User: The target is Mos transposase.
Target sequence: MRYTEQFKKGMARAIVAKGMDYKELSEKVGIHADTLRRWTKQYRDEVAEDQSKRKNYSDDYKKSVVKEMLLEGVTYKEMARRTGVSAPTLSYWDDRYRYEVMDDLTKESRRKKKQRYIKEMRWHRYGSSAGRYE
Starting binder sequence: SDKVEEIRATVELLKDAFKKALNAPPGSEEAEKLFENLEFMLKIFYGDLFEDIKFGMFESEEEVEQAMELLKELAELRKEVIREHKINKKAKKQ

A model of the two together, with the target as the first chain:
């Protein structure tokens, strides 16, 4: 069987990113540990780079980006410029999270009606900080 | 794209592994090991593809659509493999 590059990278990721033991993975997938070691050496840097990219795009971050596009009316192209995230990816995030974000905003608005009455100056001063995204 | 085609080729590789497991004698230790290995490989690759979609590792809307279809194919394959593995386990115990 000839393994694809994506298959080899997936095995390397199991070792490097998921912390599996070579012997354990070898037994579970039926591939010699020496082969898995060679693939892990070959793909280690690429896996590390991918994991860094994935970490930067948490669900909370994606939702905050969709929320900003919704509230400010920012185009995918402009948001791509701001974030470094491709416009097609932003379109996918928008489709995936838009209704959840709208629902969250509706619930937040109801909960904050009473407090907004007291804190409206603070909201005008710190509008973007109300999102609490780090 | 090269990434989507690599993923598609990997799905075909897993389908071929399934054919190998189905061709082993029913209830055999050989069949059982092949099913165990395949279930674990499917777990890995379904998770990898899901995370790539979730974290925006594709360059175009077309690539994301293709990746979503491949994720569906993996899910259906995984269901079939689990079903056949259970059948093999029952045959083995009898």
């Amino acid at each position: 069987m000839r393994y694809t590059e994506q298959f080899k990278k997936g095995m390397a990721r199991a070792i490097v990113a998921k912390g599996m033991d070579y012997k354990e993975l070898s037994e579970k997938v039926g591939i010699h540990a020496d082969t898995l070691r060679r693939w892990t050496k070959q793909y280690r840097d690429e896996v590390a780079e991918d994991q860094s990219k994935r970490k930067n795009y948490s669900d909370d971050y994606k939702k905050s980006v969709v929320k900003e596009m919704l509230l400010e009316g920012v185009t995918y192209k402009e948001m791509a410029r701001r974030t470094g995230v491709s416009a097609p990816t932003l379109s996918y995030w928008d489709d995936r999270y838009r209704y959840e974000v709208m629902d969250d905003l509706t619930k937040e608005s109801r909960r904050k009606k009473k407090q907004r009455y007291i804190k409206e100056m603070r909201w005008h001063r710190y509008g973007s900080s109300a999102g609490r995204y780090e | 794209s090269d990434k989507v085609e690599e993923i598609r080729a990997t799905v075909e590789l897993l389908k071929d592994a399934f054919k190998k497991a189905l061709n082993a004698p029913p209830g055999s230790e050989e069949a059982e090991k092949l099913f165990e290995n395949l279930e674990f490989m499917l777990k890995i690759f379904y998770g990898d593809l899901f995370e790539d979609i979730k974290f925006g590792m594709f360059e175009s809307e077309e690539e994301v659509e293709q990746a979503m279809e491949l994720l569906k194919e993996l899910a259906e394959l995984r269901k079939e493999v689990i079903r056949e593995h259970k059948i093999n386990k029952k045959a083995k115990k009898q």

Reply: Every structure and binding outcome here is a prediction from a modelled interface, not a measurement.

User: Does changing the binder's K to S at position 33 impair binding?

Reply: No, predicted binding is about the same. K33, in the binder's second helix, hydrogen-bonds to the backbone of target E27, and the shorter serine finds no lasting partner. Binder F40 also loses touch with target L25. Neither contact appears essential, and the starting sequence remains the working design.

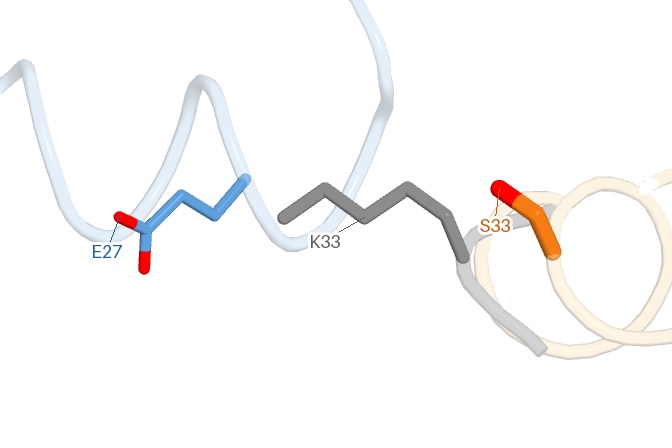
K to S at position 33 near target E27, with the old side chain gray, the new one orange and target residues blue. Throughout, dashed lines are the polar contacts of just the one model drawn; the text follows the consensus of the predictions, so the two can differ.

User: Determine whether binding rises after F to L at position 40, D to Y at 52 and K to F at 54.

Reply: No, it is predicted to fall sharply. In the working design's second helix, F40 rests against target M20, L25, K28 and V29, D52 forms a salt bridge with target R54, and K54 grazes target K62. The candidate has no reliable modelled placement and is dropped. Losing the salt bridge may contribute, but the changes cannot be judged separately.

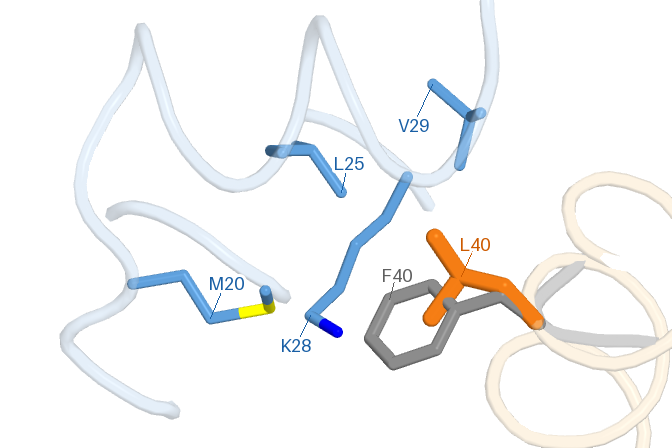
F to L at position 40, overlaid on the earlier pose, with target M20, L25, K28 and V29.

User: Characterise the binding outcome of M to F at position 41.

Reply: Greatly impaired binding is predicted. Binder M41 lies against the target's hydrophobic F7 and V29, and with phenylalanine there, no dependable complex emerges. A rigid ring may not fit where a flexible chain does. The working design keeps methionine.

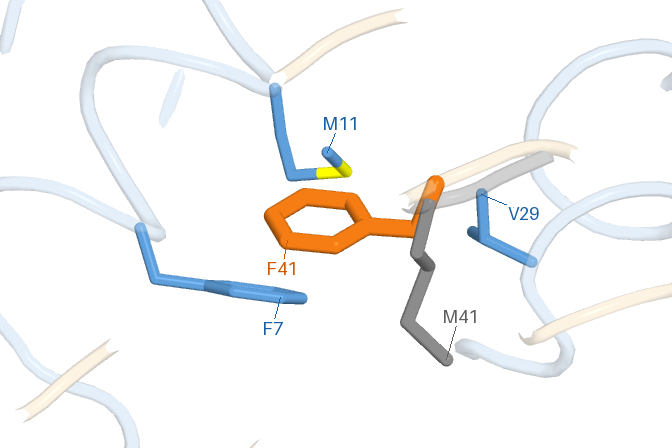
M to F at position 41, overlaid on the earlier pose, with target F7, M11 and V29.

User: Is the candidate with F to V at position 40 worse at binding than the working design?

Reply: No, it is predicted to be roughly equivalent. Valine still meets target K28 and V29 but no longer reaches M20 or L25, so the ring's extra reach seems to add little. With no gain, F40 stays.

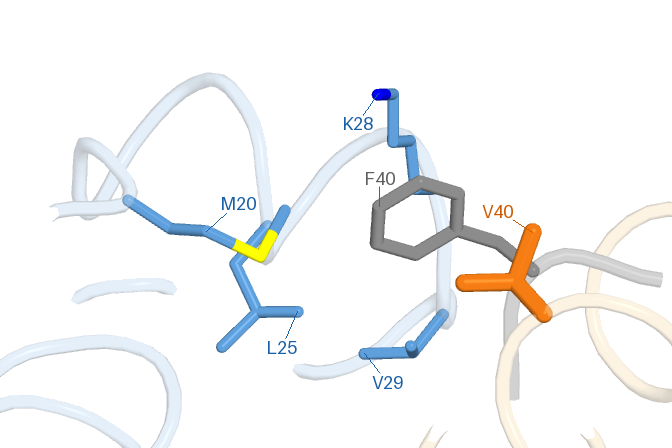
F to V at position 40, with target M20, L25, K28 and V29.

User: Do M to E at position 41, F to L at 50 and E to D at 59 together impair binding?

Reply: Yes, predicted binding is impaired. Binder E41 still touches target F7 and V29, but brings a charge to a nonpolar patch, which is plausibly costly. Position 50 has no persistent target contact with either residue, and shortening loop residue 59 removes a faint contact with target P88. No single change can be blamed, and none is kept.

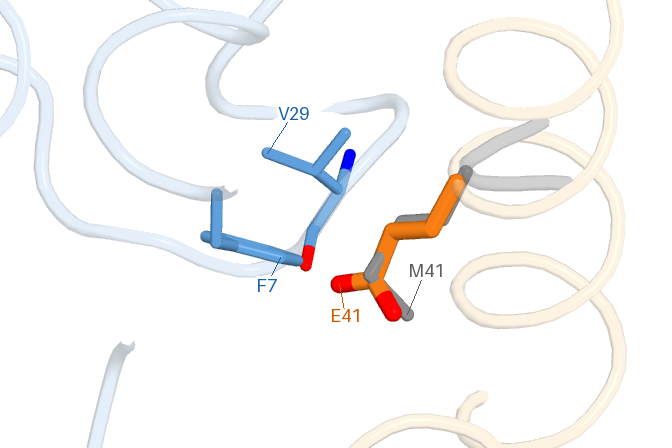
M to E at position 41, with target F7 and V29.

User: Determine whether binding rises after M to K at position 57.

Reply: No, it falls steeply in the prediction. M57, in a binder loop, nestles against target D50, K53 and R54. Lysine puts a positive charge close to the positive R54, so repulsion is a likely cause. Binder E51 also loses its salt bridge to target K18, and binder F40 its contact with target L25. M57 stays.

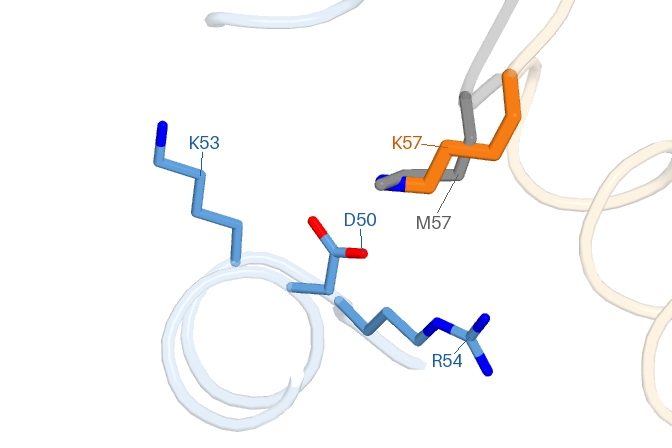
M to K at position 57, with target D50, K53 and R54.

User: Characterise the binding outcome of M to F at position 68.

Reply: Improved binding is predicted. M68, in the binder's third helix, has no regular target partner. F68 lies against target Y117 and M121, suitable neighbours for an aromatic ring, and its backbone hydrogen-bonds to Y117.

The binder also shifts: its L13 meets target T4, its I44 meets target Y133, and its K43 hydrogen-bonds to the backbone of target R132, while its F40 leaves target L25. The gain may therefore reflect more than the ring itself. This candidate becomes the working design.

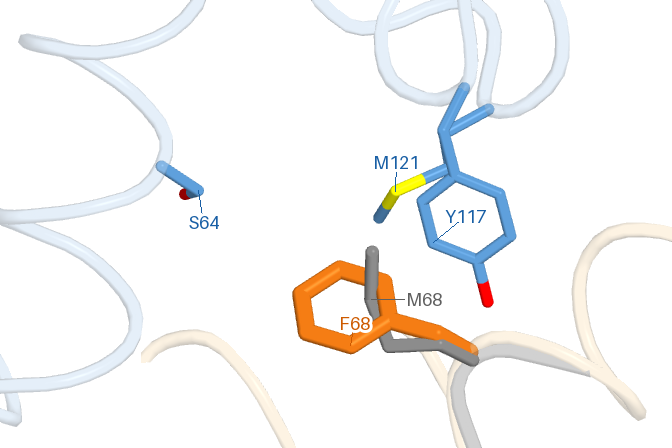
M to F at position 68, with the old binder overlaid on the new pose and target S64, Y117 and M121.

User: Is the candidate with F to D at position 55 worse at binding than the working design?

Reply: No, it is predicted to be better. F55, late in the binder's second helix, leans on target R54 and Y57. Aspartate gives up Y57 but stays against R54, adding a salt bridge to it and a backbone-to-backbone hydrogen bond with target K55. An acid seems well matched to this basic stretch.

The pose moves again. Binder E51 and D52 gain salt bridges to target R13, and binder E61 meets target P88, while the recent contacts with target T4, R132 and Y133 disappear. D55 joins F68 in the working design.

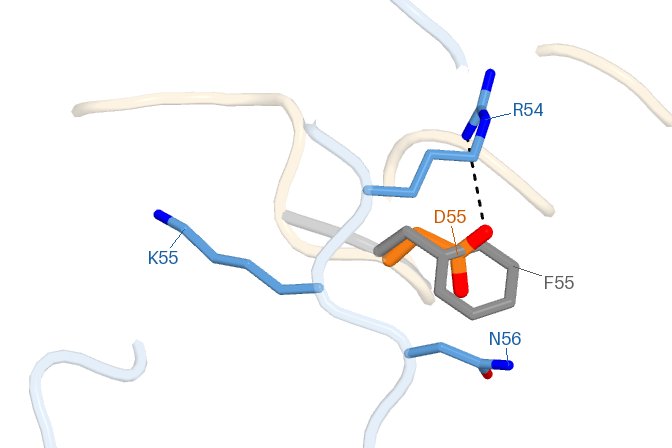
F to D at position 55, with the old binder overlaid on the new pose and target R54, K55 and N56.

User: Do L to M at position 13, D to F at 48 and E to Q at 73 together impair binding?

Reply: No, they improve predicted binding. In the binder's first helix, M13 keeps leucine's contacts with target M1, Y3 and F7 and adds T4. In the second, F48 gives up aspartate's salt bridge to target R13 but spreads across G10, R13, A14 and K18, where small residues may leave room for a ring. Position 73 stays out of the interface.

Binder T10 gains a hydrogen bond to target Q6, while binder E6 trades its bonds to the backbone of target E5 and Q6 for simple contact with Q6. Broader packing may explain the gain, though no change can be credited alone. All three enter the working design.

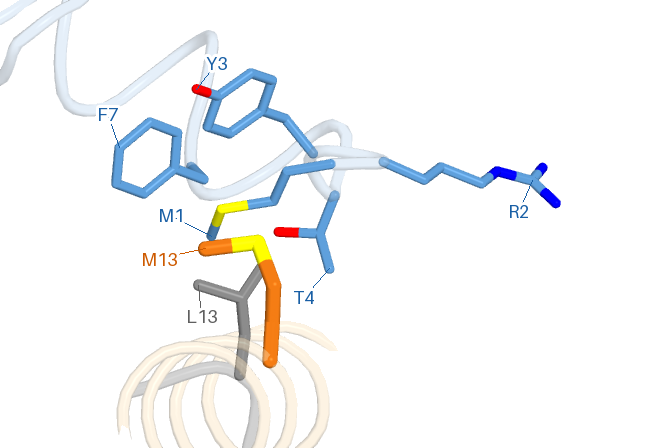
L to M at position 13, with target M1, R2, Y3, T4 and F7.

User: Determine whether binding rises after N to I at position 37.

Reply: No, it stays about flat in the prediction. Either side chain touches target V29. Binder F40 regains target L25, and the backbone of binder F48 hydrogen-bonds to target R13, but these additions bring no clear benefit. N37 remains.

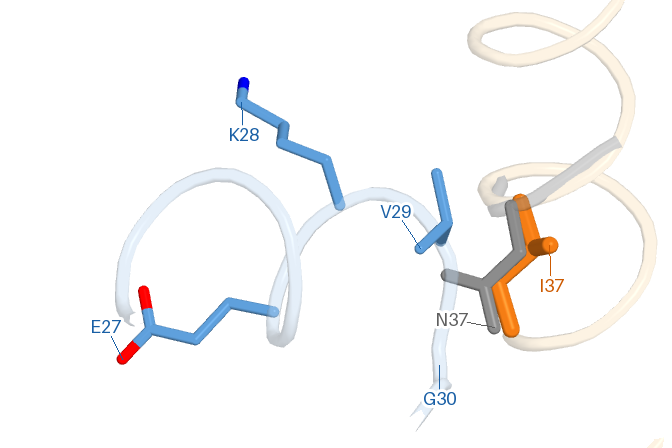
N to I at position 37, with target E27, K28, V29 and G30.

User: Characterise the binding outcome of F to T at position 40.

Reply: Essentially unchanged binding is predicted. Threonine loses target M20 but keeps K28 and V29. As with valine, a small branched side chain seems sufficient, even a polar one. The working design is unaltered.

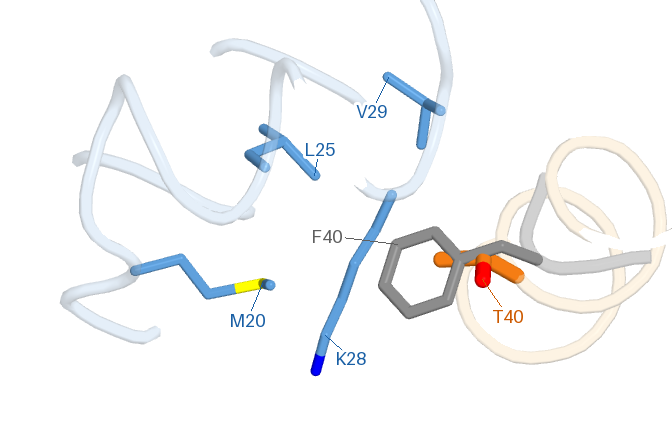
F to T at position 40, with target M20, L25, K28 and V29.

User: Is the candidate with E to A at position 6, E to L at 51 and E to W at 61 worse at binding than the working design?

Reply: Yes, it is predicted to be much worse. Binder A6 still touches target Q6, but L51 only brushes target R13, K18 and R54, whereas glutamate forms salt bridges with R13 and K18. In the third helix, W61 expands a marginal contact with target P88 to cover A87 and S91 too.

The backbones of binder I53 and G56 gain hydrogen bonds to target T89, while binder I7 leaves target Q6 and binder M57 leaves target D50. The lost salt bridges are a plausible cause, though not an isolated one. The candidate is set aside.

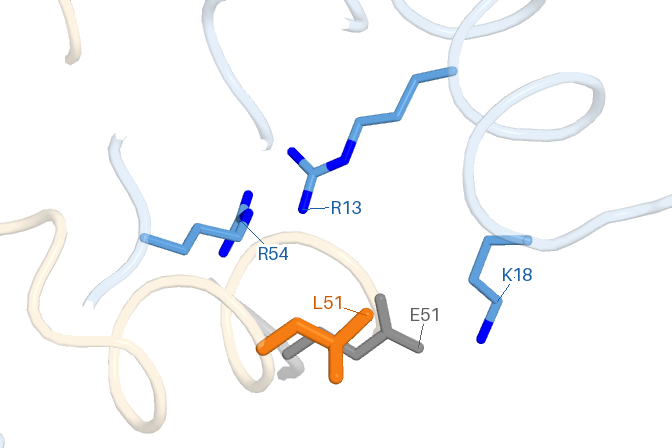
E to L at position 51, with target R13, K18 and R54.

User: Does F to Q at position 45 impair binding?

Reply: No, predicted binding is left about intact. Binder F45 covers target F7, G10 and M11. Glutamine instead hydrogen-bonds to target Q6, and binder F50 picks up target Y92, which may offset the lost packing. F45 is retained.

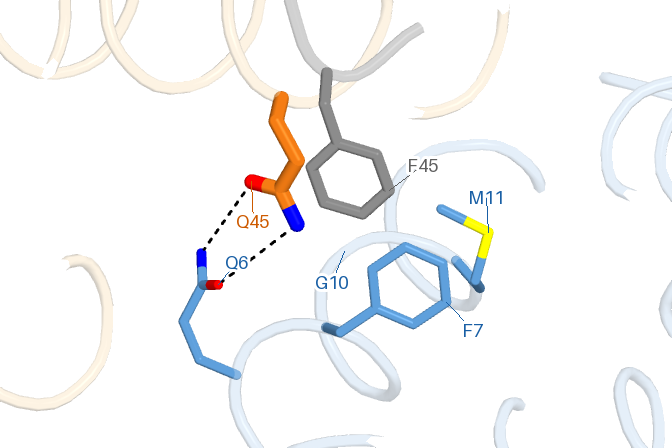
F to Q at position 45, with target Q6, F7, G10 and M11.

User: Determine whether binding rises after F to Y at position 48.

Reply: No, the prediction stays about level. Tyrosine still lies against target G10, R13 and K18 and adds hydrogen bonds to the backbone of G10 and A14. These may only repay the cost of taking its hydroxyl out of water. The working design keeps F48.

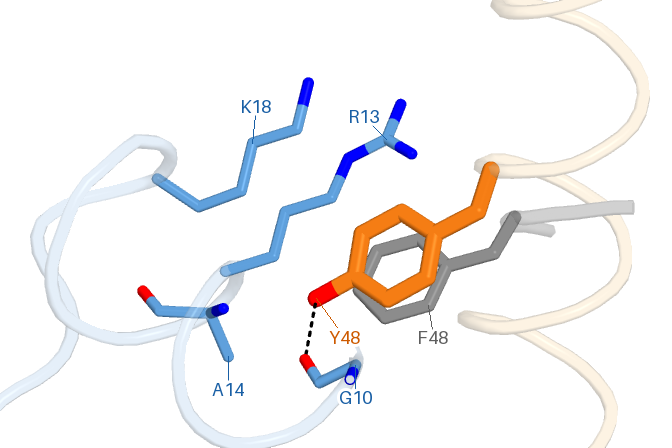
F to Y at position 48, with target G10, R13, A14 and K18.

User: Characterise the binding outcome of E to S at position 6.

Reply: Little change in binding is predicted. Serine touches target Q6 as glutamate does, suggesting that neither length nor charge matters much here. E6 stays.

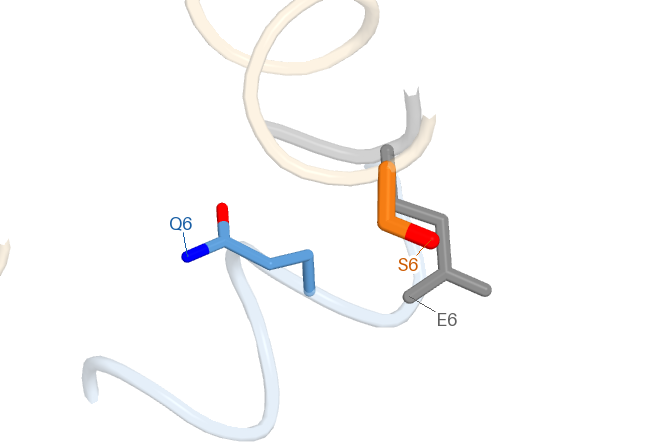
E to S at position 6, with target Q6.

User: Is the candidate with M to I at position 13, N to D at 37 and I to Y at 53 worse at binding than the working design?

Reply: Yes, far worse by prediction. Binder I13 keeps target M1, Y3 and T4 and gains R2, but loses F7. Binder D37 still meets target V29, now with a charge, and position 53 has no stable partner either way. Binder I7 and T10 both lose target Q6, and binder M57 loses target D50. A loosened hold by the first helix may matter, but the changes are confounded. None is carried forward.

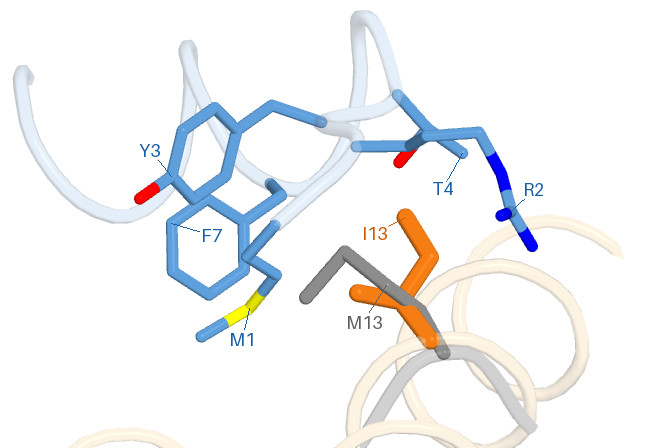
M to I at position 13, with target M1, R2, Y3, T4 and F7.

User: Which design is best overall, and what does this target want from a binder?

Reply: The best carries L to M at position 13, D to F at 48, F to D at 55, M to F at 68 and E to Q at 73. It is predicted to bind far better than the start, with a confidently modelled interface.
Final sequence: SDKVEEIRATVEMLKDAFKKALNAPPGSEEAEKLFENLEFMLKIFYGFLFEDIKDGMFESEEEVEQAFELLKQLAELRKEVIREHKINKKAKKQ

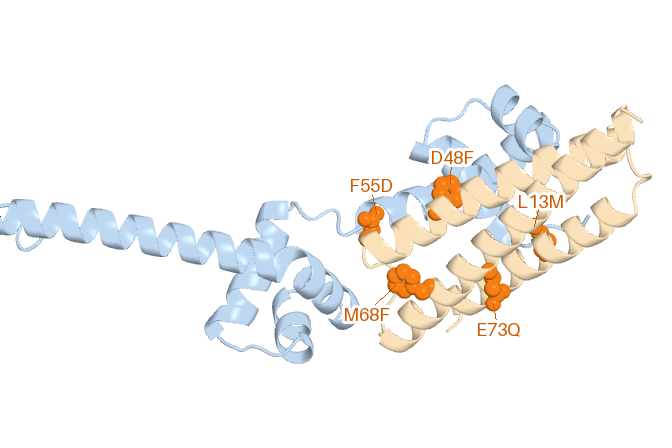
The whole final complex, with the target pale blue, the binder pale orange and side chains that differ from the start as orange spheres.

The predictions favor nonpolar cover around target F7, with flexible methionines at binder positions 13 and 41 and a hydrogen-bonding T10 beside target T4 and Q6. Either phenylalanine or tyrosine suits binder position 48, over target G10 and A14, although its benefit is seen only alongside other changes. They also favor acids at binder positions 51, 52 and 55, facing target R13, K18 and R54, with uncharged M57 alongside. F68 helps when introduced, but makes no lasting contact in the final pose, so its role is uncertain.

Binder positions 6, 33, 37, 40 and 45 tolerate the single changes tried without improving. The clearest things to avoid are phenylalanine at 41 and a positive charge at 57. Combinations that put a charge at 41, remove the acid at 51 or 52, or pull residue 13 away from target F7 also fare poorly in the predictions.